Engineer: The target is a protein containing the cyanophage baseplate Pam3 plug gp18 domain. Its site combines a patch of beta strands with neighbouring loops, and the binder is an antibody Fv.

Target sequence: MAKTVYQIPLDAAGQTIQAMIGSVQYQLTVQWRKFSGWVLDIASTDGTALVSGIPLVTGVDLLGQYGYLGIGGSLLMATNADPDAVPTYENLGTTSNLYFVVTS

Starting binder: VH: QLQLQESGPGLVKPSETLTLTCTVSGGSISEYMVQWVWIRQPPGKGLEWIGHILSSGYADYNPSLKSRVTVSVDTSKNQFSLKLNSVAATDTALYYCARDNLLSRTDNSVIWGQGTLVTVSS VL: QSALTQPASVSGSPGQSITISCTGTSSNNLEHKPVSWYQQHPGKAPELMIYKDNKLASGVSDRFSGSKSGNTASLTISGLQAEDEADYYCSSYGKRGALVFGGGTKLTVL

Computed backbone of the complex, before any changes:
């Protein structure tokens, strides 16, 4: 099975973006929370919440516990040259980047 | 053992298009969480990132070159390529391809090719 | 201009210690980013010496060490030898994971 990897560009700021995951577009909201670090919320394009409060951490599929939602791929954070590092406030979108992975 | 080898013309005329290919052996261009990179080094000068590409075809480029550069991947040939339009003497450089493993915990995250010299001259 | 700032040259005598600095810019601040150091002999590809600021690459002499304080990374070579004469580049990451490099430092062993 081939895996294809796409980057979801982020900046080190609170933001809401539209992103294709698999064949479906979602609204992604990323914010820094004082005690939780960078956090991801996923909604449908009309704003209906699907999952909230996903920590943007390395080392796991961020959607691993949400297979029942039918989101058609995996989300990963990678911090370049250090897969175990937690993203800092400052390095989101430069060293710490969000990717989605589709298996075909 | 993963190896990268650049190939292409050593001499290109001004205003023409430079095309280089990087062949990956001992590994797959579809390797999980890898970006495939082009870097150049003009004679006597430093290293300059040109751009990179994921196996999906998602690419990003140095803003100073973005209007002239395209990077592509051919998974069936286990290769990725650089196309630089409208070359000038200032594009004379040693061109490297590289593999950057985004998940590596060790010193093998970035692996370089041997480099190929491209001269732009009439 | 290089994304990272290095001195153009440094020199030392055999047996001395020397340090090469690498300073980030406002757009490429190094404080929260990993820094790598490469050695390049004439006619050869760059070889990794230090990764993740201070970790020694496989097969590299422990005469090489790296450190970082705030926006400045440093490569230190102790017990300088003639074979250390080379160009040295620091490297890190910019936007969207782009590789960024210092301008390079030519080390001369006198």
């Amino acid at each position: 099975m081939a895996k294809t990897v796409y980057q979801i560009p982020l900046d080190a700021a609170g933001q809401t973006i539209q992103a294709m995951i698999g064949s479906v577009q979602y609204q992604l909201t990323v914010q820094w929370r004082k005690f939780s670090g960078w956090v991801l919320d996923i909604a449908s394009t009309d704003g209906t919440a699907l999952v909230s409060g996903i920590p943007l951490v390395t080392g796991v599929d961020l959607l691993g516990q949400y297979g029942y939602l039918g989101i058609g791929g995996s989300l990963l954070m990678a911090t370049n040259a250090d897969p175990d590092a937690v993203p800092t406030y400052e390095n989101l979108g430069t060293t710490s980047n969000l990717y989605f992975v589709v298996t075909s | 053992q993963l190896q990268l080898q650049e190939s292409g013309p050593g001499l290109v005329k001004p205003s023409e298009t430079l095309t280089l290919t990087c062949t990956v052996s001992g590994g797959s261009i579809s390797e999980y969480m890898v970006q495939w990179v082009w870097i150049r080094q003009p004679p006597g000068k430093g290293l300059e990132w040109i751009g990179h590409i994921l196996s999906s075809g998602y690419a990003d480029y140095n803003p100073s070159l973005k209007s002239r550069v395209t990077v592509s991947v051919d998974t069936s040939k286990n290769q990725f390529s650089l196309k630089l339009n409208s070359v000038a003497a200032t594009d004379t450089a040693l061109y490297y391809c590289a593999r950057d493993n985004l998940l590596s915990r060790t010193d093998n995250s970035v692996i370089w090719g041997q480099g190929t010299l491209v001269t732009v001259s009439s | 201009q290089s994304a990272l700032t290095q001195p153009a040259s440094v020199s030392g005598s055999p047996g001395q210690s020397i340090t090469i600095s690498c300073t980030g810019t406002s757009s490429n601040n190094l404080e929260h980013k990993p820094v790598s150091w490469y050695q390049q002999h004439p006619g050869k590809a760059p070889e990794l010496m230090i990764y993740k600021d201070n970790k020694l690459a496989s097969g590299v002499s422990d005469r090489f060490s790296g450190s970082k304080s705030g926006n400045t990374a440093s490569l230190t070579i102790s017990g300088l030898q003639a074979e250390d004469e080379a160009d040295y580049y620091c490297s890190s990451y910019g936007k969207r994971g782009a590789l960024v490099f210092g301008g390079g430092t030519k080390l001369t062993v006198l």

Analyst: Every effect described here rests on a computed assessment of a predicted interface, so neither structures nor outcomes are measured. Binder residues are labelled VH or VL and numbered sequentially along each chain. Each variant is compared with the reference, the best design so far, which is initially the starting binder.

Engineer: Would VL Arg96Asp, in CDR-L3, strengthen the binder's grip?

Analyst: No, the predicted grip is far weaker. The arginine lies against target Pro9, and its backbone hydrogen-bonds to target Gln7 and Gly93. The variant has no reliable pose, so its contacts are unknown. Aspartate could in principle keep the backbone bonds, which points to its short reach or negative charge as the problem.

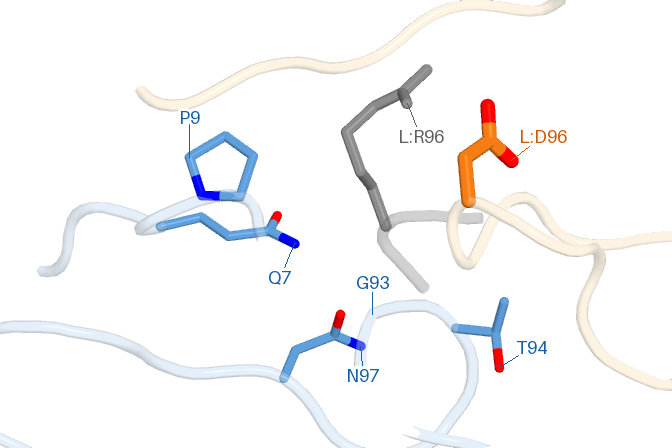
VL Arg96Asp is laid onto the reference pose near target Gln7, Pro9 and Gly93, with the old side chain gray, the new one orange and target residues blue. Each close-up shows one of several predicted models, with close polar atoms joined by dashes; the text counts only contacts that most of the models share.

Engineer: Good or bad for binding: VH Met33Phe with VH Leu103Tyr?

Analyst: Bad, by a large predicted margin. Met33 in CDR-H1 rests against target Val5 and Tyr99, and Leu103 in CDR-H3 against target Pro83. With both aromatic rings, the binder cannot be placed with confidence. Crowding is plausible, but the pair doesn't show how much each swap costs.

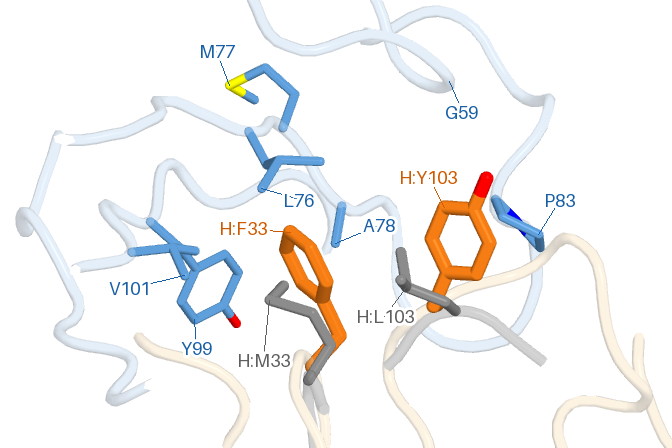
VH Met33Phe and Leu103Tyr are overlaid on the reference pose near target Pro83 and Tyr99.

Engineer: Do VH His52Leu and VH Ser56Asp, both in CDR-H2, make a better or a worse binder?

Analyst: A far worse binder, as modelled. VH His52 only grazes target Gln7, while VH Ser56 hydrogen-bonds to the backbone of target Val5 and touches target Tyr6. No dependable pose emerges. A charged aspartate may suit that strand backbone poorly, though losing the histidine could also matter.

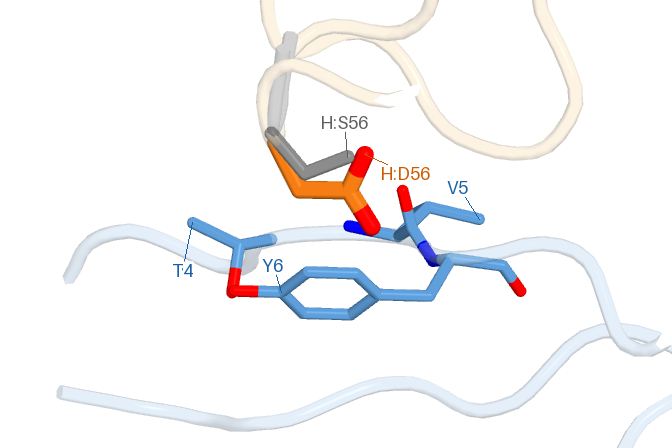
VH Ser56Asp is overlaid on the reference pose beside target Thr4, Val5 and Tyr6.

Engineer: Does VH Tyr32Trp, in CDR-H1, weaken binding?

Analyst: Yes, predicted binding falls sharply. The tyrosine lies against target Lys3, Val5 and Val101, which offer its ring a largely nonpolar surface. Where tryptophan would sit is uncertain, but its larger double ring may not fit the same space.

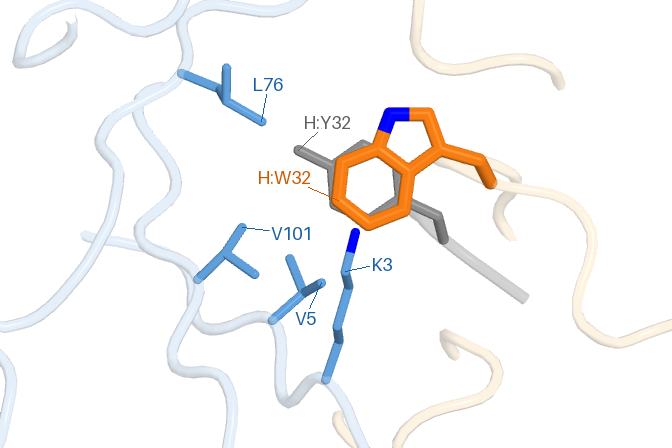
VH Tyr32Trp is shown with target Lys3, Val5 and Val101.

Engineer: Explain whether the VL Gly94Asn variant gains or loses affinity compared with the reference.

Analyst: It loses a great deal of predicted affinity. This CDR-L3 glycine only brushes target Gly93 and Thr94, and the variant has no settled pose, so contacts don't explain the loss. The loop may need a backbone shape that glycine adopts easily.

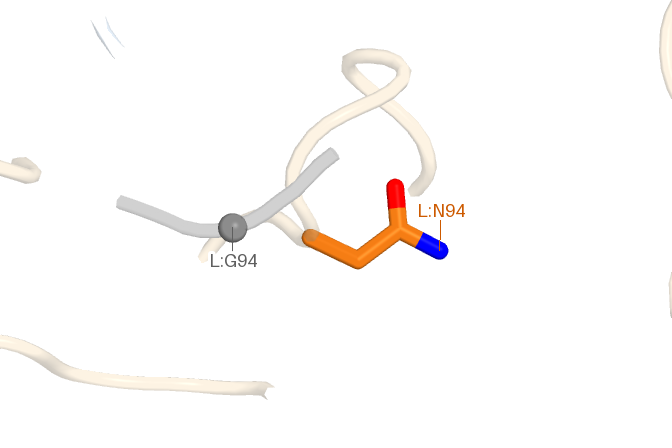
VL Gly94Asn is shown with no target residue close enough to draw.

Engineer: Would VH Met33Trp strengthen the grip?

Analyst: No, the modelled grip weakens greatly. Methionine is slender and can bend to fit against target Val5 and Tyr99. Tryptophan gives no trustworthy pose, perhaps because its rigid bulk cannot make that adjustment.

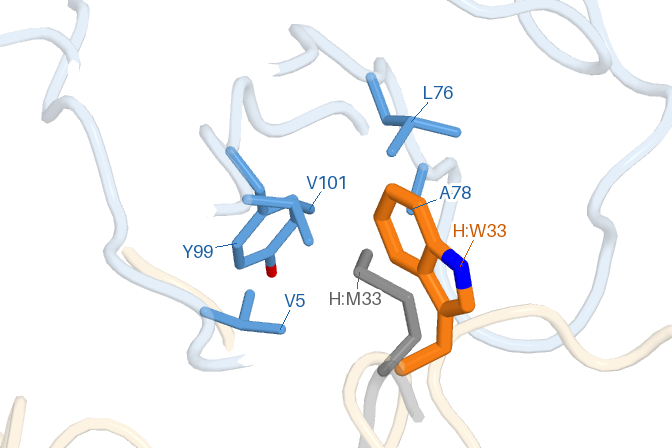
VH Met33Trp is overlaid on the reference pose near target Val5, Leu76 and Tyr99.

Engineer: Good or bad: VH Tyr32Gln with VH Leu54Ile?

Analyst: Bad, with a large computed loss and no clear placement. Glutamine removes the ring that meets target Lys3, Val5 and Val101. Isoleucine moves the branch point of a CDR-H2 side chain nestled against target Val5, Tyr6 and Tyr99. Either swap could spoil the fit.

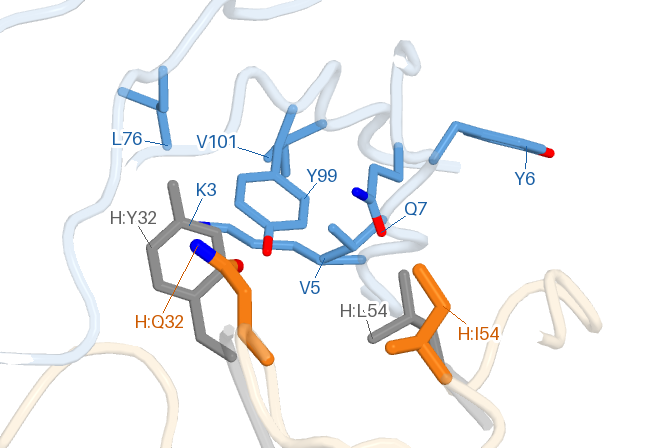
VH Tyr32Gln and Leu54Ile are shown with target Lys3, Val5, Tyr6 and Tyr99.

Engineer: Is the binder better or worse with VL Gly94Thr?

Analyst: Far worse in the prediction. Glycine has little contact with target Gly93 and Thr94 to lose, and threonine's contacts are unresolved. Since asparagine also fares badly, the likely requirement is glycine's flexibility or small size.

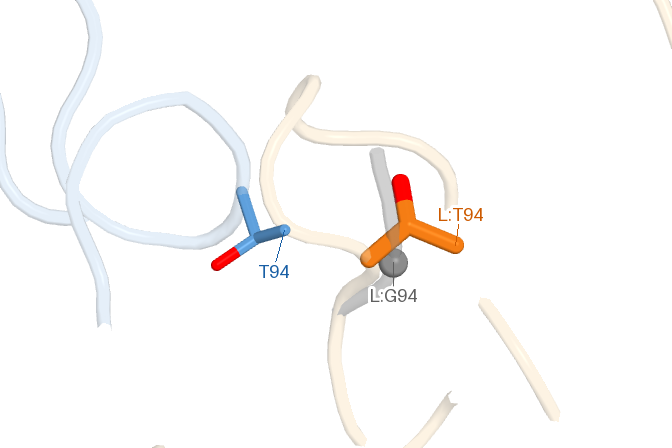
VL Gly94Thr is overlaid on the reference pose beside target Thr94.

Engineer: Does VH Leu54Val weaken binding?

Analyst: Yes, binding is expected to be much weaker, and the pose is uncertain. Valine is still hydrophobic but a carbon shorter, so it may fail to span target Val5, Tyr6 and Tyr99 as leucine does.

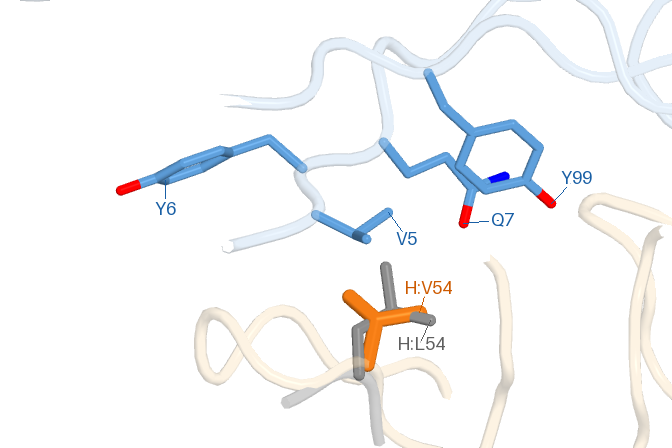
VH Leu54Val is shown with target Val5, Tyr6 and Tyr99.

Engineer: Does the VH Leu54His variant gain or lose affinity?

Analyst: It loses heavily in computed affinity and has no convincing pose. A flat, polar ring is probably a poor substitute for leucine against the nonpolar surfaces of target Val5, Tyr6 and Tyr99.

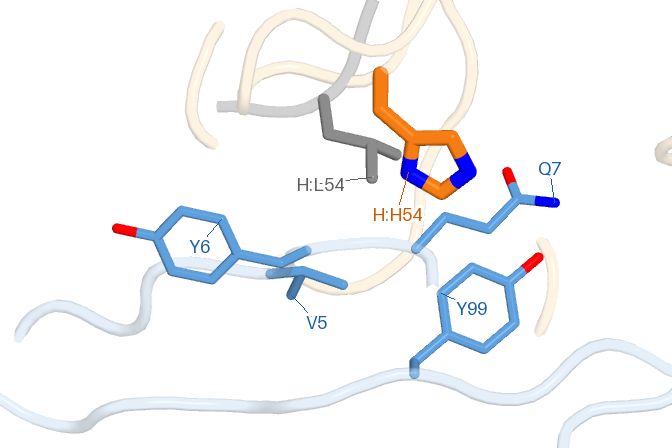
VH Leu54His is shown with target Val5, Tyr6, Gln7 and Tyr99.

Engineer: Would VH Met33Pro tighten the grip?

Analyst: No, it loosens the predicted grip severely, leaving the placement in doubt. Proline lacks methionine's reach toward target Val5 and Tyr99. It also restricts the backbone and removes an amide hydrogen, which may distort CDR-H1.

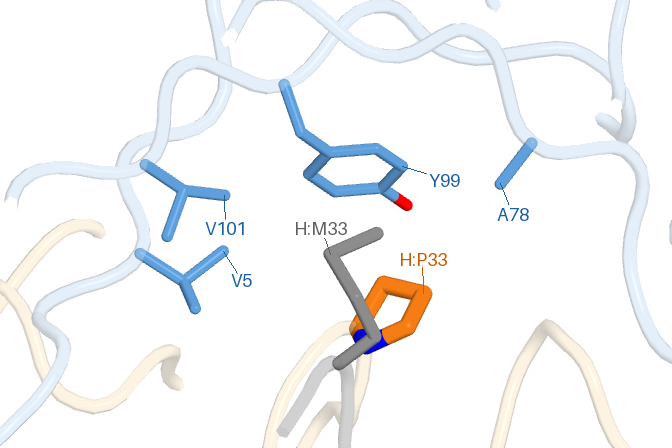
VH Met33Pro is shown with target Val5, Ala78 and Tyr99.

Engineer: Good or bad for binding: VH Leu54Trp with VH Leu102Pro?

Analyst: Bad, and the modelled drop is large. Both leucines touch target Tyr99, and VH Leu54 also meets target Val5 and Tyr6. With no reliable pose, crowding by tryptophan and bending of CDR-H3 by proline are both possible. The starting binder remains the reference.

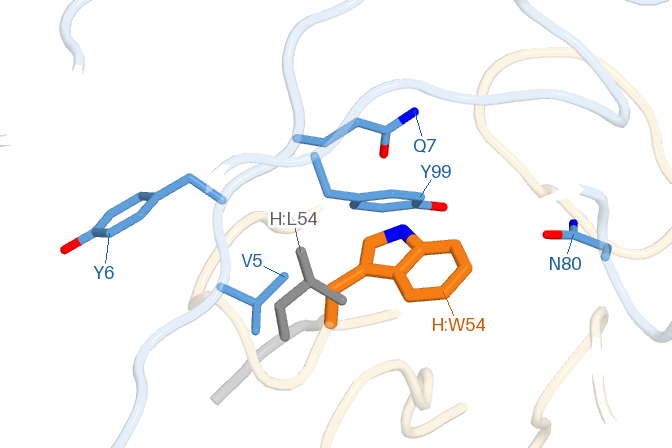
VH Leu54Trp is overlaid on the reference pose near target Val5, Tyr6 and Tyr99.

Engineer: Does VL Lys33Phe, in CDR-L1, make a better or a worse binder?

Analyst: A far better binder, by prediction. Lysine only skims target Thr94 and Thr95, whereas phenylalanine settles against both and against target Asn91. Its broad, flat face probably covers this loop better, since even polar residues offer carbon surface. Neighbouring VL His32 loses its contact with target Thr88. This variant becomes the reference.

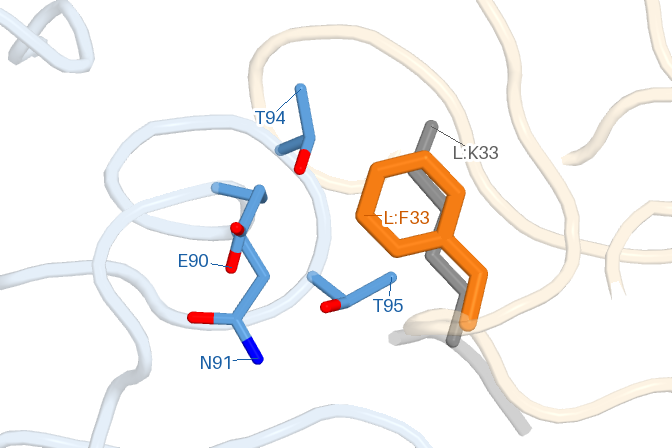
VL Lys33Phe is shown with target Asn91, Thr94 and Thr95.

Engineer: Does VL Tyr93Phe, in CDR-L3, weaken binding?

Analyst: No, it strengthens predicted binding. Tyrosine touches target Asn80 and Thr95, and phenylalanine keeps both while adding target Ala81. The tyrosine hydroxyl makes no evident hydrogen bond to the target, so removing it may let the ring sit closer or avoid burying an unpaired polar group. The swap is carried forward.

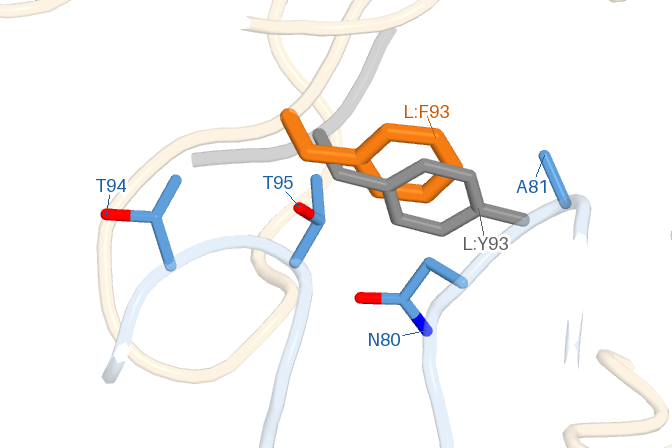
VL Tyr93Phe is shown with target Asn80, Ala81 and Thr95.

Engineer: Explain whether VH Ser56Val gains or loses affinity against that reference.

Analyst: It loses computed affinity. Serine hydrogen-bonds to the backbone of target Val5 and touches target Tyr6, while valine, lacking a hydroxyl, keeps no consistent contact. Elsewhere, VH Leu54 picks up contact with target Tyr99 and VL Lys52 loses target Ala81. The missing hydrogen bond is the likeliest cause, and serine stays.

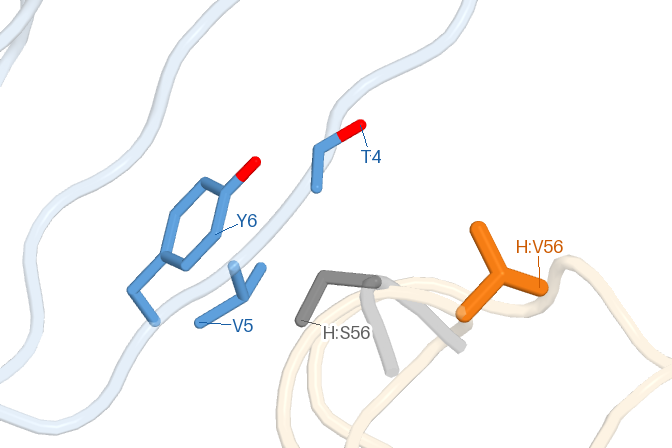
VH Ser56Val is shown with target Thr4, Val5 and Tyr6.

Engineer: Would VL Phe93Asn strengthen the grip?

Analyst: No, the expected grip is weaker. Asparagine touches target Thr95 and hydrogen-bonds to it, but gives up the ring's contacts with target Asn80 and Ala81. Nearby, VL Pro34 shifts from target Ala81 to Asn80 and Thr95, VL Phe33 loses target Thr95, and VL Lys52 loses target Ala81. VH Leu54 gains target Tyr99. The new bond apparently doesn't repay the lost ring, so phenylalanine stays.

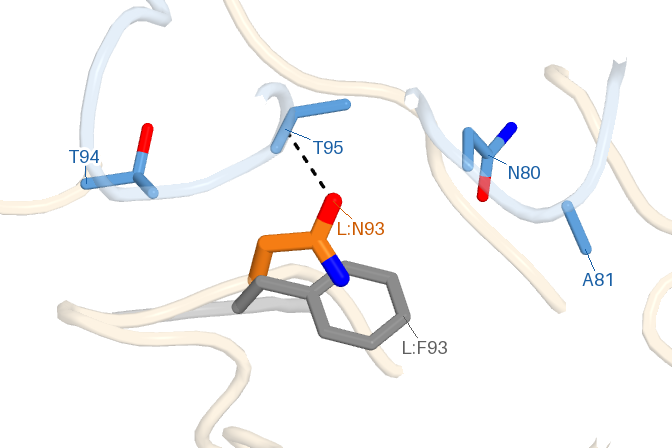
VL Phe93Asn is shown with target Asn80, Ala81 and Thr95.

Engineer: Good or bad: VH Gln35Tyr in CDR-H1 with VH Ser55Asn in CDR-H2?

Analyst: Good for predicted binding. Neither original residue holds a lasting contact with the target. The tyrosine lies against target Tyr99 and hydrogen-bonds to it and to target Gln7, while the asparagine bonds to the backbone of target Lys3 and Val5. VH Leu54 again gains target Tyr99, and VL Lys52 no longer rests against target Ala81. Longer side chains seem to bring polar groups within reach, though neither swap can be credited alone. Both join the reference.

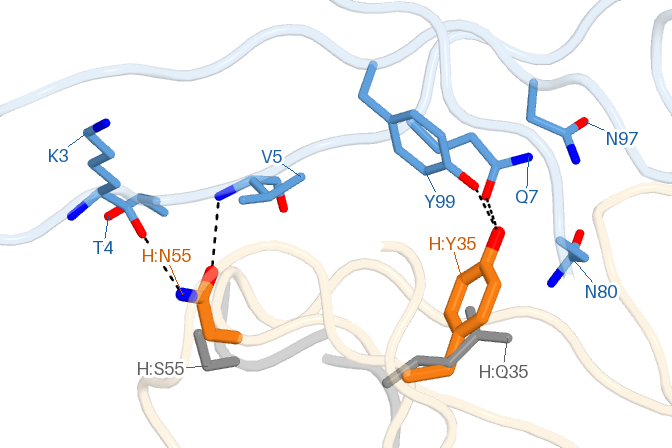
VH Gln35Tyr and Ser55Asn are shown with target Lys3, Val5, Gln7 and Tyr99.

Engineer: Is the binder better or worse with VL Phe33Arg?

Analyst: Neither; modelled binding stays comparable. Arginine keeps the contacts with target Thr94 and Thr95 but loses target Asn91, while VL His32 gains a hydrogen bond to target Glu90. Arginine's flat end may cover the threonines in a way lysine cannot, which suggests shape matters more here than charge. The reference keeps phenylalanine.

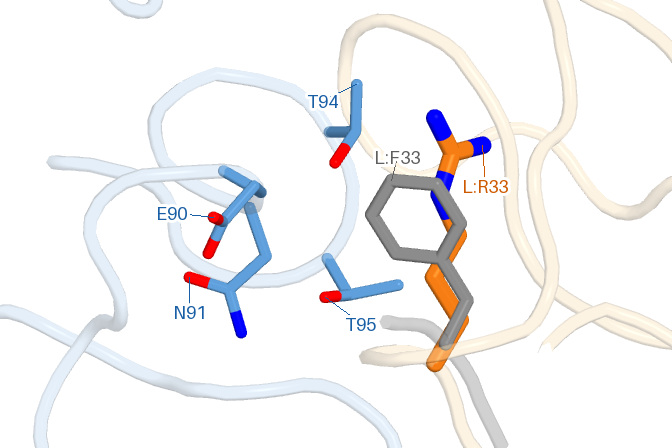
VL Phe33Arg is shown with target Glu90, Asn91, Thr94 and Thr95.

Engineer: Which design is best overall?

Analyst: The one carrying VH Gln35Tyr, VH Ser55Asn, VL Lys33Phe and VL Tyr93Phe. It is predicted to bind far better than the start, and its interface is modelled with confidence.

Final sequence: VH: QLQLQESGPGLVKPSETLTLTCTVSGGSISEYMVYWVWIRQPPGKGLEWIGHILNSGYADYNPSLKSRVTVSVDTSKNQFSLKLNSVAATDTALYYCARDNLLSRTDNSVIWGQGTLVTVSS VL: QSALTQPASVSGSPGQSITISCTGTSSNNLEHFPVSWYQQHPGKAPELMIYKDNKLASGVSDRFSGSKSGNTASLTISGLQAEDEADYYCSSFGKRGALVFGGGTKLTVL

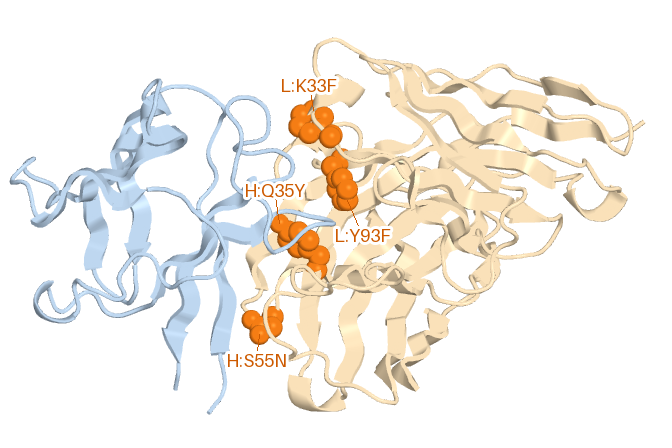
The whole final complex shows the target in pale blue and the binder in pale orange, with side chains that differ from the start as orange spheres.

Engineer: What does this target want from a binder?

Analyst: On the strands around target Val5 and Tyr99, the predictions favor closely fitted side chains: tyrosine at VH 32, flexible methionine at VH 33 and leucine at VH 54. Around them they favor neutral hydrogen-bonding groups, with VH Ser56 on the strand backbone and, as a pair, VH Asn55 on that backbone and VH Tyr35 reaching target Gln7 and Tyr99.

On the target's loops, they favor flat surfaces: phenylalanine or arginine at VL 33 over target Thr94 and Thr95, and phenylalanine at VL 93 beside target Asn80 and Ala81. They also favor keeping VL Gly94 and VL Arg96.

They argue against tryptophan at VH 32 or 33, proline at VH 33, valine or histidine at VH 54, asparagine or threonine at VL 94, and aspartate at VL 96. They also disfavor trading the VH 56 hydroxyl for a nonpolar group, or the VL 93 ring for a small polar side chain, even one that makes a hydrogen bond.